User: The target is a bacterial haloacid dehalogenase domain protein hydrolase: MFKLEIPRVGMLEIKHLVLDFNGTLSVDGQVKTGVKEKLLELSKDLEIHVVTADTFGKAKKTLIDVDCKVHILPPEEAHDELKLKYVEELGAKNVCAIGNGSNDALMLAEAGLGIAVLMEEGMSREAFLAADVLVKDINDALDLLLKPLRLKATLRR

The starting minibinder is: RRYLVKALGVLLIARFDEANNQYVVRLPKKPDHQYVYPVDKDSPALARRVARLAAAKVLRERRAAQ

Here is the predicted structure of the unmutated complex.
């Protein structure tokens, strides 16, 4: 479990890391350099979930060497609602959610910690409005958890 | 259907409750603190209007708590 006291904000307690795949963990199906090593380190204390609309199991194949759960979203349902429901079922206050798109915005807003990334696919306006922290790279997002004093400095009031 | 709306500087989630013909509006991360607004229908424009009403109430409550 990740625990961090943030001055004038309160205790952040994270048990689950929930991530989008395309545009967040990966670009064009390829996981960014350094990401797998950080996910393996984080998996020592966090349960890692990847939530995606992946139609041929590309996310699952790509992440086979990472200790994580891959959850495929049904293709004909509202993905923003499904991602939110997934986060809520885990206990949203104990979730760190990472995403970039409009379909991530509900889960980013509701999670105990929402991180939006601005990578090659861009970041939607809705994700920008919803997140607690914005970063320009997925490695920087994961480093907020691996180097928690950065996160504390960013969020303290 | 849920709408994420920023109104008067306040970020809110508005959910259309079809069974009761109402919007249930709340702050993110605070599921038990809800504002309820009867409505006839669901639309993005109506969700934004209702969210603005809820935002004004949130700001009033924050000032009263100072």
């Amino acid at each position: 479990m990740f625990k961090l006291e943030i001055p004038r904000v309160g205790m952040l307690e994270i048990k689950h890391l929930v991530l989008d795949f395309n545009g967040t963990l990966s670009v064009d199906g390829q996981v960014k350099t350094g990401v797998k090593e950080k996910l393996l380190e984080l998996s020592k204390d966090l349960e890692i979930h990847v939530v995606t609309a992946d139609t041929f199991g590309k996310a699952k194949k790509t992440l086979i060497d990472v200790d994580c759960k891959v959850h495929i979203l049904p293709p004909e349902e509202a993905h923003d609602e499904l991602k939110l429901k997934y986060v809520e079922e885990l206990g949203a206050k104990n979730v760190c959610a990472i995403g970039n798109g409009s379909n991530d915005a509900l889960m980013l807003a509701e999670a105990g910690l929402g991180i939006a990334v601005l990578m090659e696919e861009g970041m939607s306006r809705e994700a920008f409005l919803a997140a607690d922290v914005l970063v320009k790279d997925i490695n920087d997002a994961l480093d907020l958890l691996l180097k928690p004093l950065r996160l504390k400095a960013t969020l303290r009031r | 259907r849920r709408y994420l709306v920023k109104a008067l500087g306040v970020l809110l989630i508005a959910r259309f409750d079809e069974a009761n013909n109402q919007y249930v509006v709340r702050l993110p991360k605070k599921p038990d603190h809800q504002y309820v607004y009867p409505v006839d229908k669901d639309s993005p424009a109506l969700a934004r209007r209702v969210a603005r009403l809820a935002a004004a109430k949130v700001l009033r409550e924050r000032r009263a708590a100072q």

Expert: All structures and outcomes here come from computational prediction, with nothing measured in a lab.

User: Judge the binder mutant Pro28Glu with Lys29Glu: does binding drop?

Expert: Yes, predicted binding drops sharply. In the parent's loop, Pro28 rests against target Ala109, while Lys29 forms a salt bridge with target Asp132 and hydrogen-bonds to the backbone of Ala109 and Ala111. The mutant has no reliable placement, plausibly because two new acids face an acidic patch.

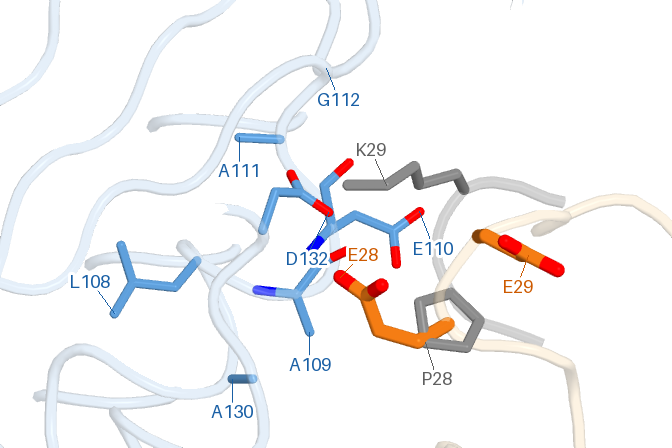
Pro28Glu and Lys29Glu overlaid on the parent's pose near target Ala109 and Asp132, with old side chains gray, new ones orange and target residues blue. In every panel, a dashed line is a polar contact in that particular model; the description keeps to bonds found in a majority of the models.

User: Is binding increased, decreased or unchanged by Leu4Val with Lys29His?

Expert: Greatly decreased, in the prediction, with no dependable bound arrangement. Valine may fall short of target Ala105 and Ala130, which Leu4 reaches from the binder's first strand. Histidine, shorter than lysine and mostly neutral, probably suits target Asp132 poorly.

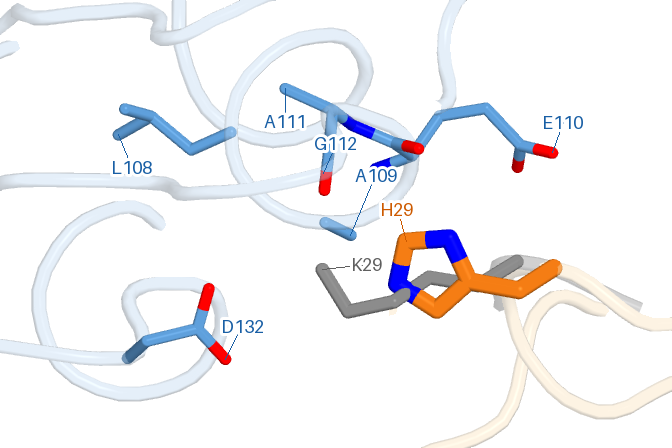
Lys29His near target Ala109, Ala111 and Asp132.

User: Say we put in Arg26Thr and Lys29Leu. Gain, loss or no real change?

Expert: A large predicted loss. Arg26, on the binder's third strand, pairs with target Glu110, as Lys29 does with target Asp132. Neither replacement can form a salt bridge, which may explain why the mutant cannot be placed reliably.

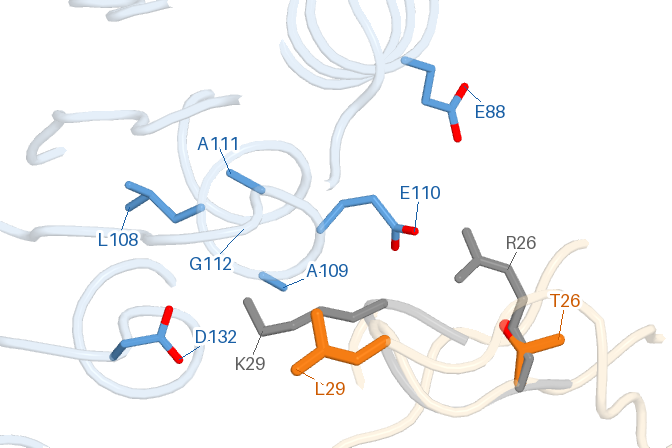
Arg26Thr and Lys29Leu overlaid on the parent's pose near target Glu110 and Asp132.

User: With Leu46Asn, is binding tightened or loosened?

Expert: Seemingly neither, as modelled. This position on the binder's helix makes no lasting target contact with either side chain. The starting design remains the parent.

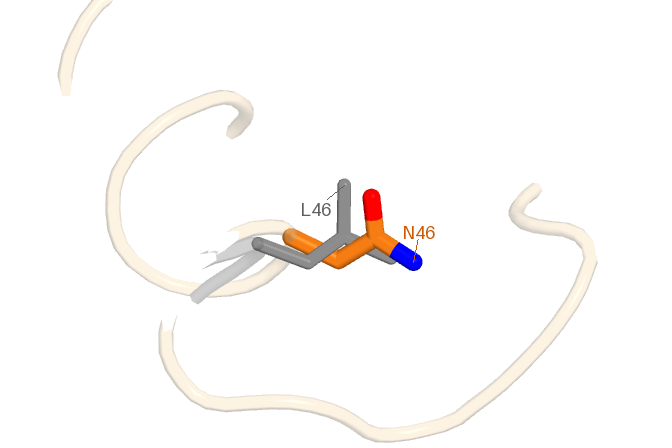
Leu46Asn, with no target residue close enough to show.

User: Would one expect Arg2Val to bind less well than the parent?

Expert: No, much better binding is expected. In this binder loop, valine gives up the salt bridge to target Glu81 and contact with Leu84, but keeps its backbone hydrogen bond to Glu81 and packing against Glu81 and Leu106. The benefit may arise elsewhere: binder Leu4 now meets target Leu106, binder Arg15 pairs with target Glu88, and binder Lys29 leans on target Glu110. This mutant becomes the parent.

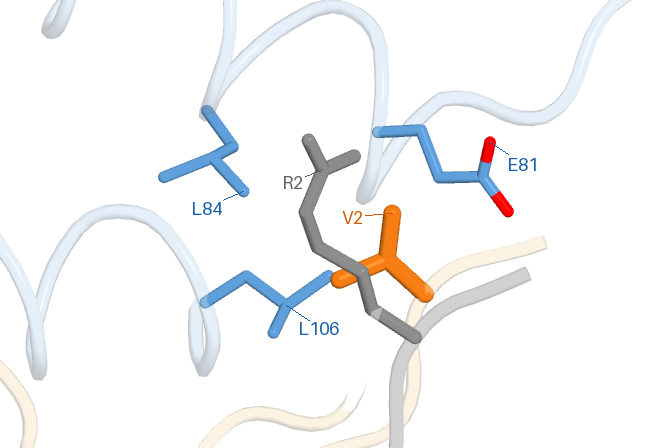
Arg2Val beside target Glu81, Leu84 and Leu106.

User: True or false: Val2Arg with Leu27Glu binds less tightly than the parent.

Expert: True, predicted binding is far weaker. Arg2 regains its bridge to target Glu81, but binder Arg15 loses target Glu88, and Lys29 loses its hydrogen bond to target Ala109. Loop position 27 has no steady contact either way, so any effect from it is probably indirect.

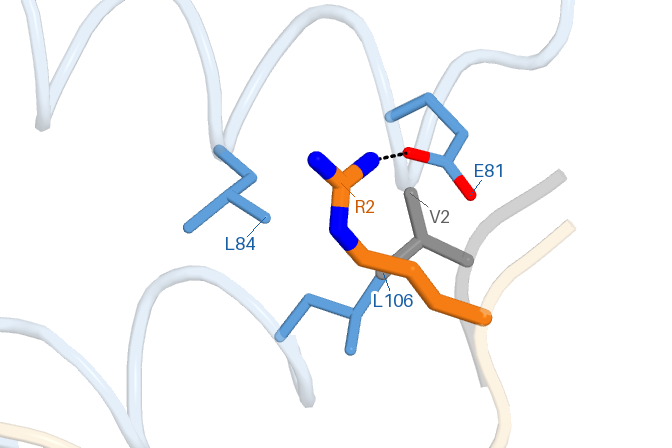
Val2Arg beside target Glu81, Leu84 and Leu106.

User: Judge Val2Arg with Leu8Asp: does binding drop?

Expert: Yes, computed binding drops steeply. Arg2 again pairs with target Glu81, while binder Leu4 and Arg15 lose target Leu106 and Glu88, respectively. Loop position 8 has no lasting contact before or after, and the two mutations' effects cannot be separated.

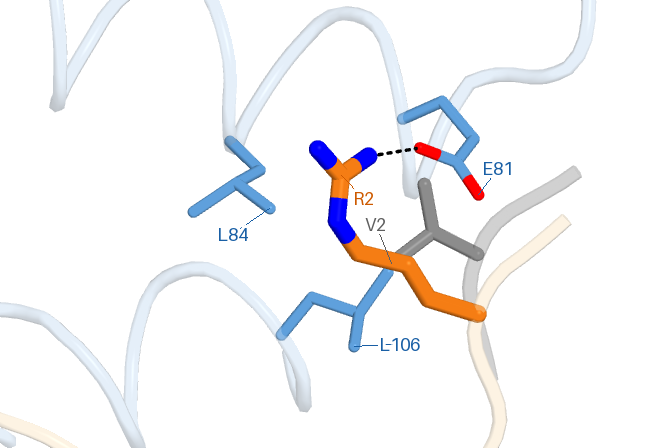
Val2Arg with target Glu81, Leu84 and Leu106 nearby.

User: Classify Val2Arg with Pro44Asp: is binding increased, decreased or unchanged?

Expert: Increased, by prediction, and both mutations carry forward. Arg2 now bridges both Glu81 and Glu88 of the target and lies against Leu84. Binder Arg1 gains contact with target Ala78, while Arg15 loses its bridge. Position 44, on the binder's helix, makes no steady contact, so the contacts do not explain why arginine fares better alongside Asp44.

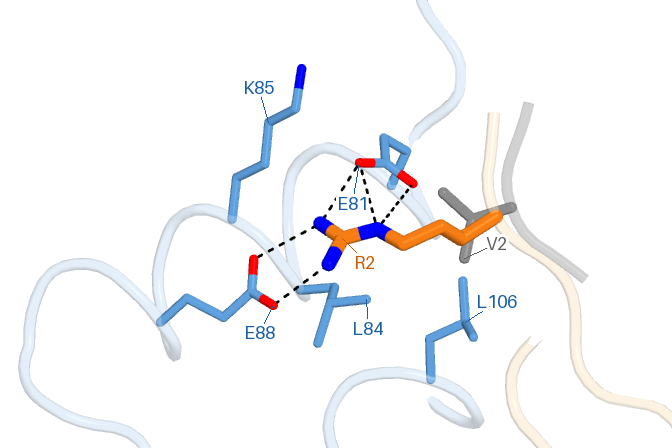
Val2Arg among target Glu81, Leu84 and Glu88.

User: Suppose we introduce Arg1Leu and Ile13Phe. Gain, loss or no real change?

Expert: A large modelled loss. Leu1 lies against target Glu81, abandoning arginine's contact with Ala78 and salt bridge to Asp80. On the binder's second strand, Ile13 touches target Leu106, whereas phenylalanine also reaches Ala109 and Glu110. Binder Leu4 shifts from target Leu106 to Ala109 and Ala130, so the ring may disturb neighboring packing.

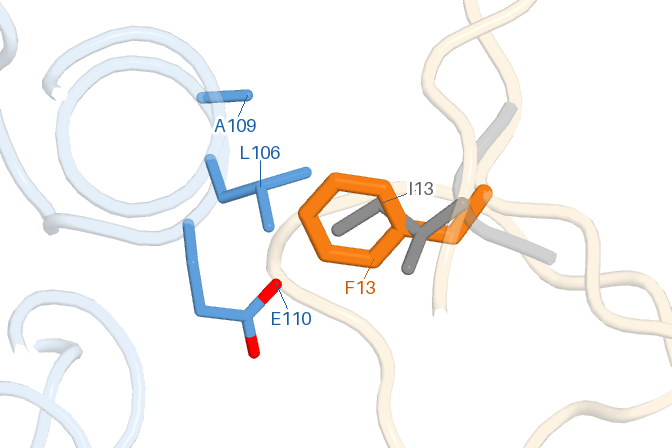
Ile13Phe beside target Leu106, Ala109 and Glu110.

User: Does Arg26His tighten or loosen binding?

Expert: It loosens it greatly, by the look of the prediction. Arg26 bridges target Glu88 and Glu110 in this parent, while histidine only hydrogen-bonds to Glu110. Binder Arg1 and Leu4 lose contacts too. This single mutation suggests that arginine's reach and charge matter here.

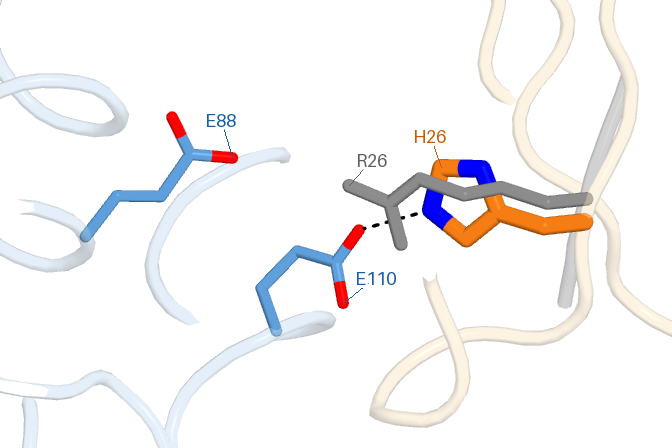
Arg26His near target Glu88 and Glu110.

User: Would one anticipate weaker binding from Arg1Tyr with Leu4Phe?

Expert: Yes, far weaker binding is predicted, with no trustworthy placement. Tyrosine cannot replace Arg1's salt bridge to target Asp80, and phenylalanine may be too bulky where Leu4 nestles against target Ala105 and Leu106.

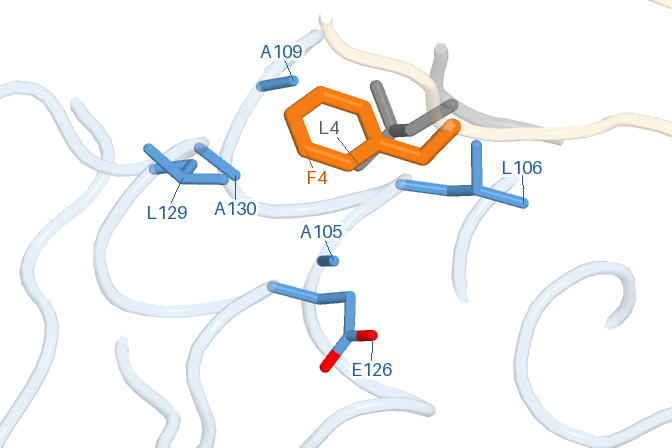
Leu4Phe near target Ala105, Leu106 and Ala130.

User: True or false: Ile13Tyr with Arg26Val binds less tightly than the parent.

Expert: True, far less tightly as modelled, and the bound arrangement is uncertain. Valine cannot bridge target Glu88 and Glu110, while tyrosine may crowd the spot where Ile13 meets target Leu106.

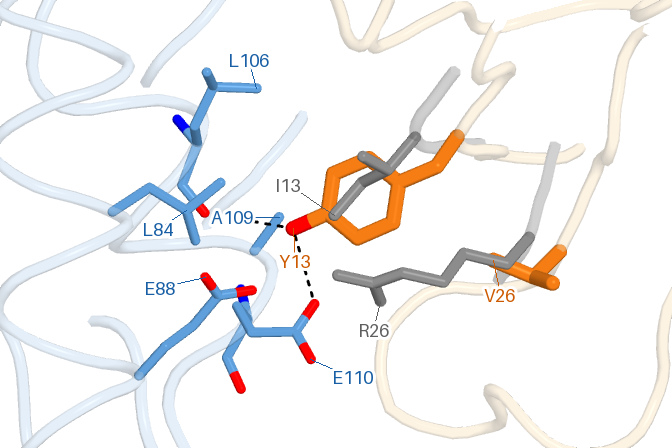
Ile13Tyr and Arg26Val near target Glu88, Leu106 and Glu110.

User: Judge Arg1Phe with Tyr3Asn: does binding drop?

Expert: Yes, predicted binding falls heavily, and no convincing complex emerges. Phenylalanine lacks the charge that pairs Arg1 with target Asp80. Tyr3 only grazes target Leu106, but asparagine is a poorer strand former and might unsettle the binder's first strand.

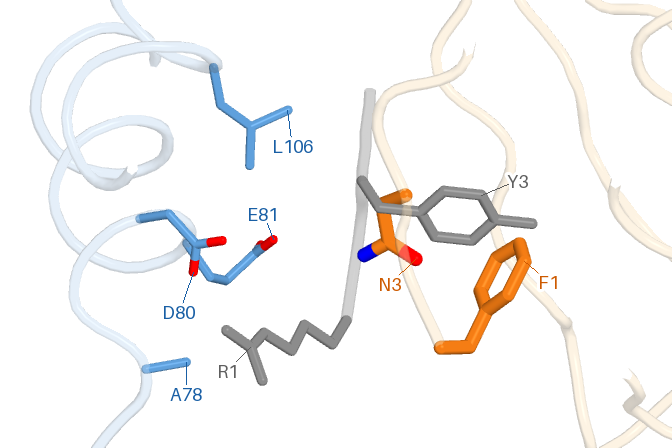
Arg1Phe and Tyr3Asn overlaid on the parent's pose near target Ala78, Asp80 and Leu106.

User: Is binding increased, decreased or unchanged by Ile13Arg with Lys29Ser?

Expert: Greatly decreased in the prediction, with no reliable placement. Arginine puts charge where Ile13 meets the target's hydrophobic Leu106. Serine is neutral and probably too short to reproduce lysine's links to target Ala109, Ala111 and Asp132.

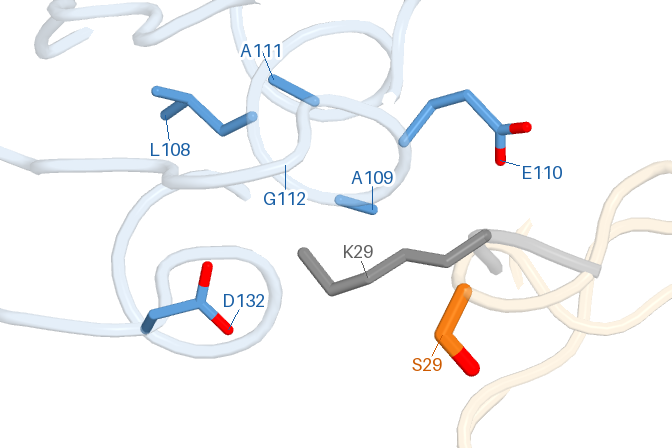
Lys29Ser overlaid on the parent's pose near target Ala109, Ala111 and Asp132.

User: Say we make Arg2Tyr. Gain, loss or no real change?

Expert: A large computed loss. Tyrosine keeps the backbone hydrogen bond to target Glu81 and lies against Glu81, Leu84 and Leu106, but the salt bridges disappear. Binder Arg1 also loses target Ala78 and Asp80. Since neutral valine does well in an earlier parent, ring bulk or the surrounding sequence may matter alongside charge.

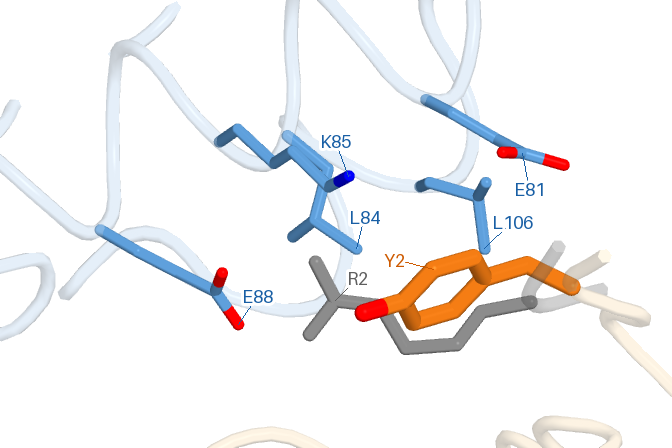
Arg2Tyr among target Glu81, Leu84, Glu88 and Leu106.

User: With Leu8Asp and Ala56Glu, is binding tightened or loosened?

Expert: Tightened, according to the prediction, and this mutant becomes the parent. Neither the binder's loop position 8 nor its helix position 56 steadily touches the target, before or after, so the contacts leave the gain unexplained. Neither mutation can be credited alone.

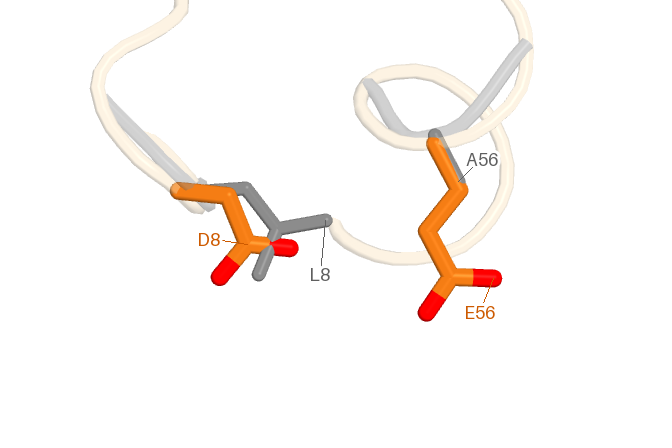
Leu8Asp and Ala56Glu, with no target residue close enough to show.

User: Would one expect Arg1Gly with Leu11Phe to bind less well?

Expert: Yes, weaker binding is expected. Arg1 only brushes target Glu81 in this parent, as does glycine. On the binder's second strand, Leu11 skims target Ala109, Leu129 and Ala130, whereas phenylalanine settles against Leu129. These contacts offer no clear cause.

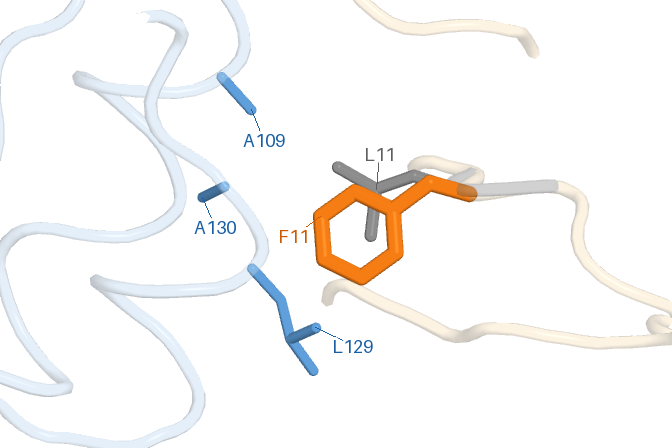
Leu11Phe near target Ala109, Leu129 and Ala130.

User: True or false: Ile13Asp binds less tightly than the parent.

Expert: True, predicted binding is much weaker. Hydrophobic contact with target Leu106 gives way to a negative charge close to Glu110, which probably repels it. Binder Arg2 loses its salt bridges, and Arg26 loses the one to target Glu88. New packing by binder Arg2 and Leu4 apparently cannot compensate.

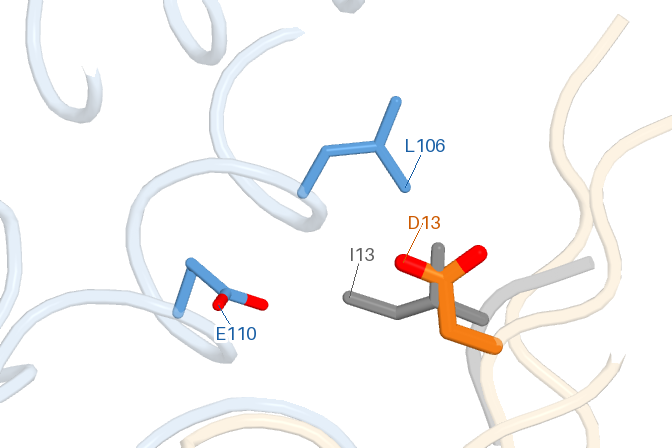
Ile13Asp beside target Leu106 and Glu110.

User: Judge Arg2Glu with Lys29His: does binding drop?

Expert: Yes, modelled binding drops sharply, leaving no dependable complex. Glutamate would likely be repelled by Arg2's target partners, Glu81 and Glu88, while histidine probably cannot maintain Lys29's bridge to target Asp132.

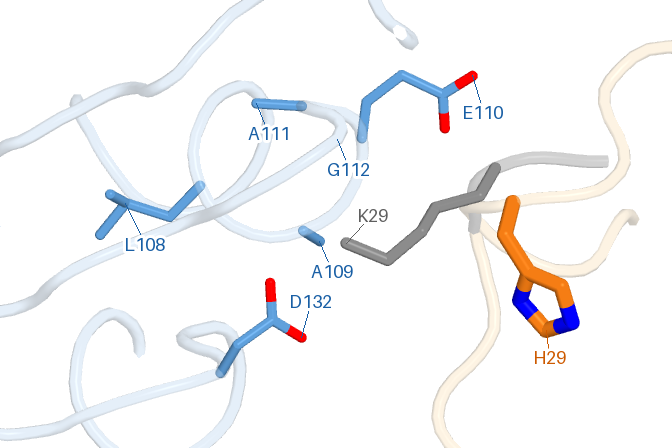
Lys29His overlaid on the parent's pose near target Ala109, Ala111 and Asp132.

User: Which design comes out best, and what does this target want?

Expert: The best carries Leu8Asp, Pro44Asp and Ala56Glu, with position 2 back to arginine: RRYLVKADGVLLIARFDEANNQYVVRLPKKPDHQYVYPVDKDSDALARRVARLAAEKVLRERRAAQ

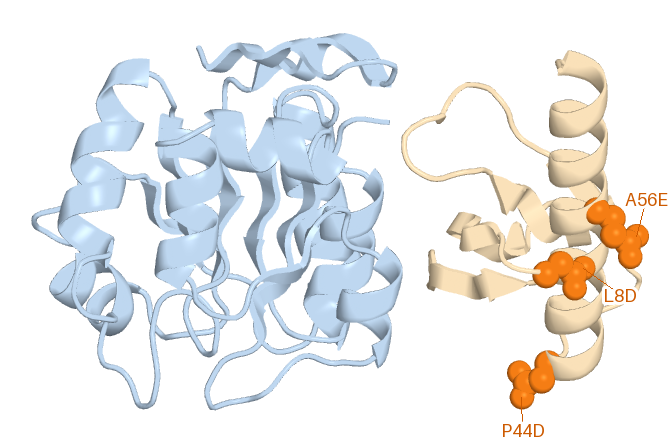
The final complex, with the target pale blue, the binder pale orange and side chains that differ from the start as orange spheres.

It is predicted to bind far better than the start, with a confidently modelled interface. None of its new acids steadily contacts the target, so any benefit from them is presumably indirect.

The predictions favor long, positive binder side chains facing the target's acids: Arg26 for Glu88 and Glu110, and Lys29 for Asp132 and the nearby backbone. Every mutant lacking Lys29 fares far worse, though each carries a second mutation. Binder position 2 hydrogen-bonds through its backbone to target Glu81 and suits arginine or valine, depending on context.

They also favor moderately sized nonpolar residues on the target's hydrophobic patch: binder Leu4 against Ala105 and Leu106, Ile13 against Leu106, and Pro28 against Ala109. Binder Lys6 adds packing against target Leu129. The clearest things to avoid are aspartate at binder position 13, histidine at 26 and tyrosine at 2. Paired mutations also argue against aromatic rings at 4 or 13 and acids at 2, 28 or 29.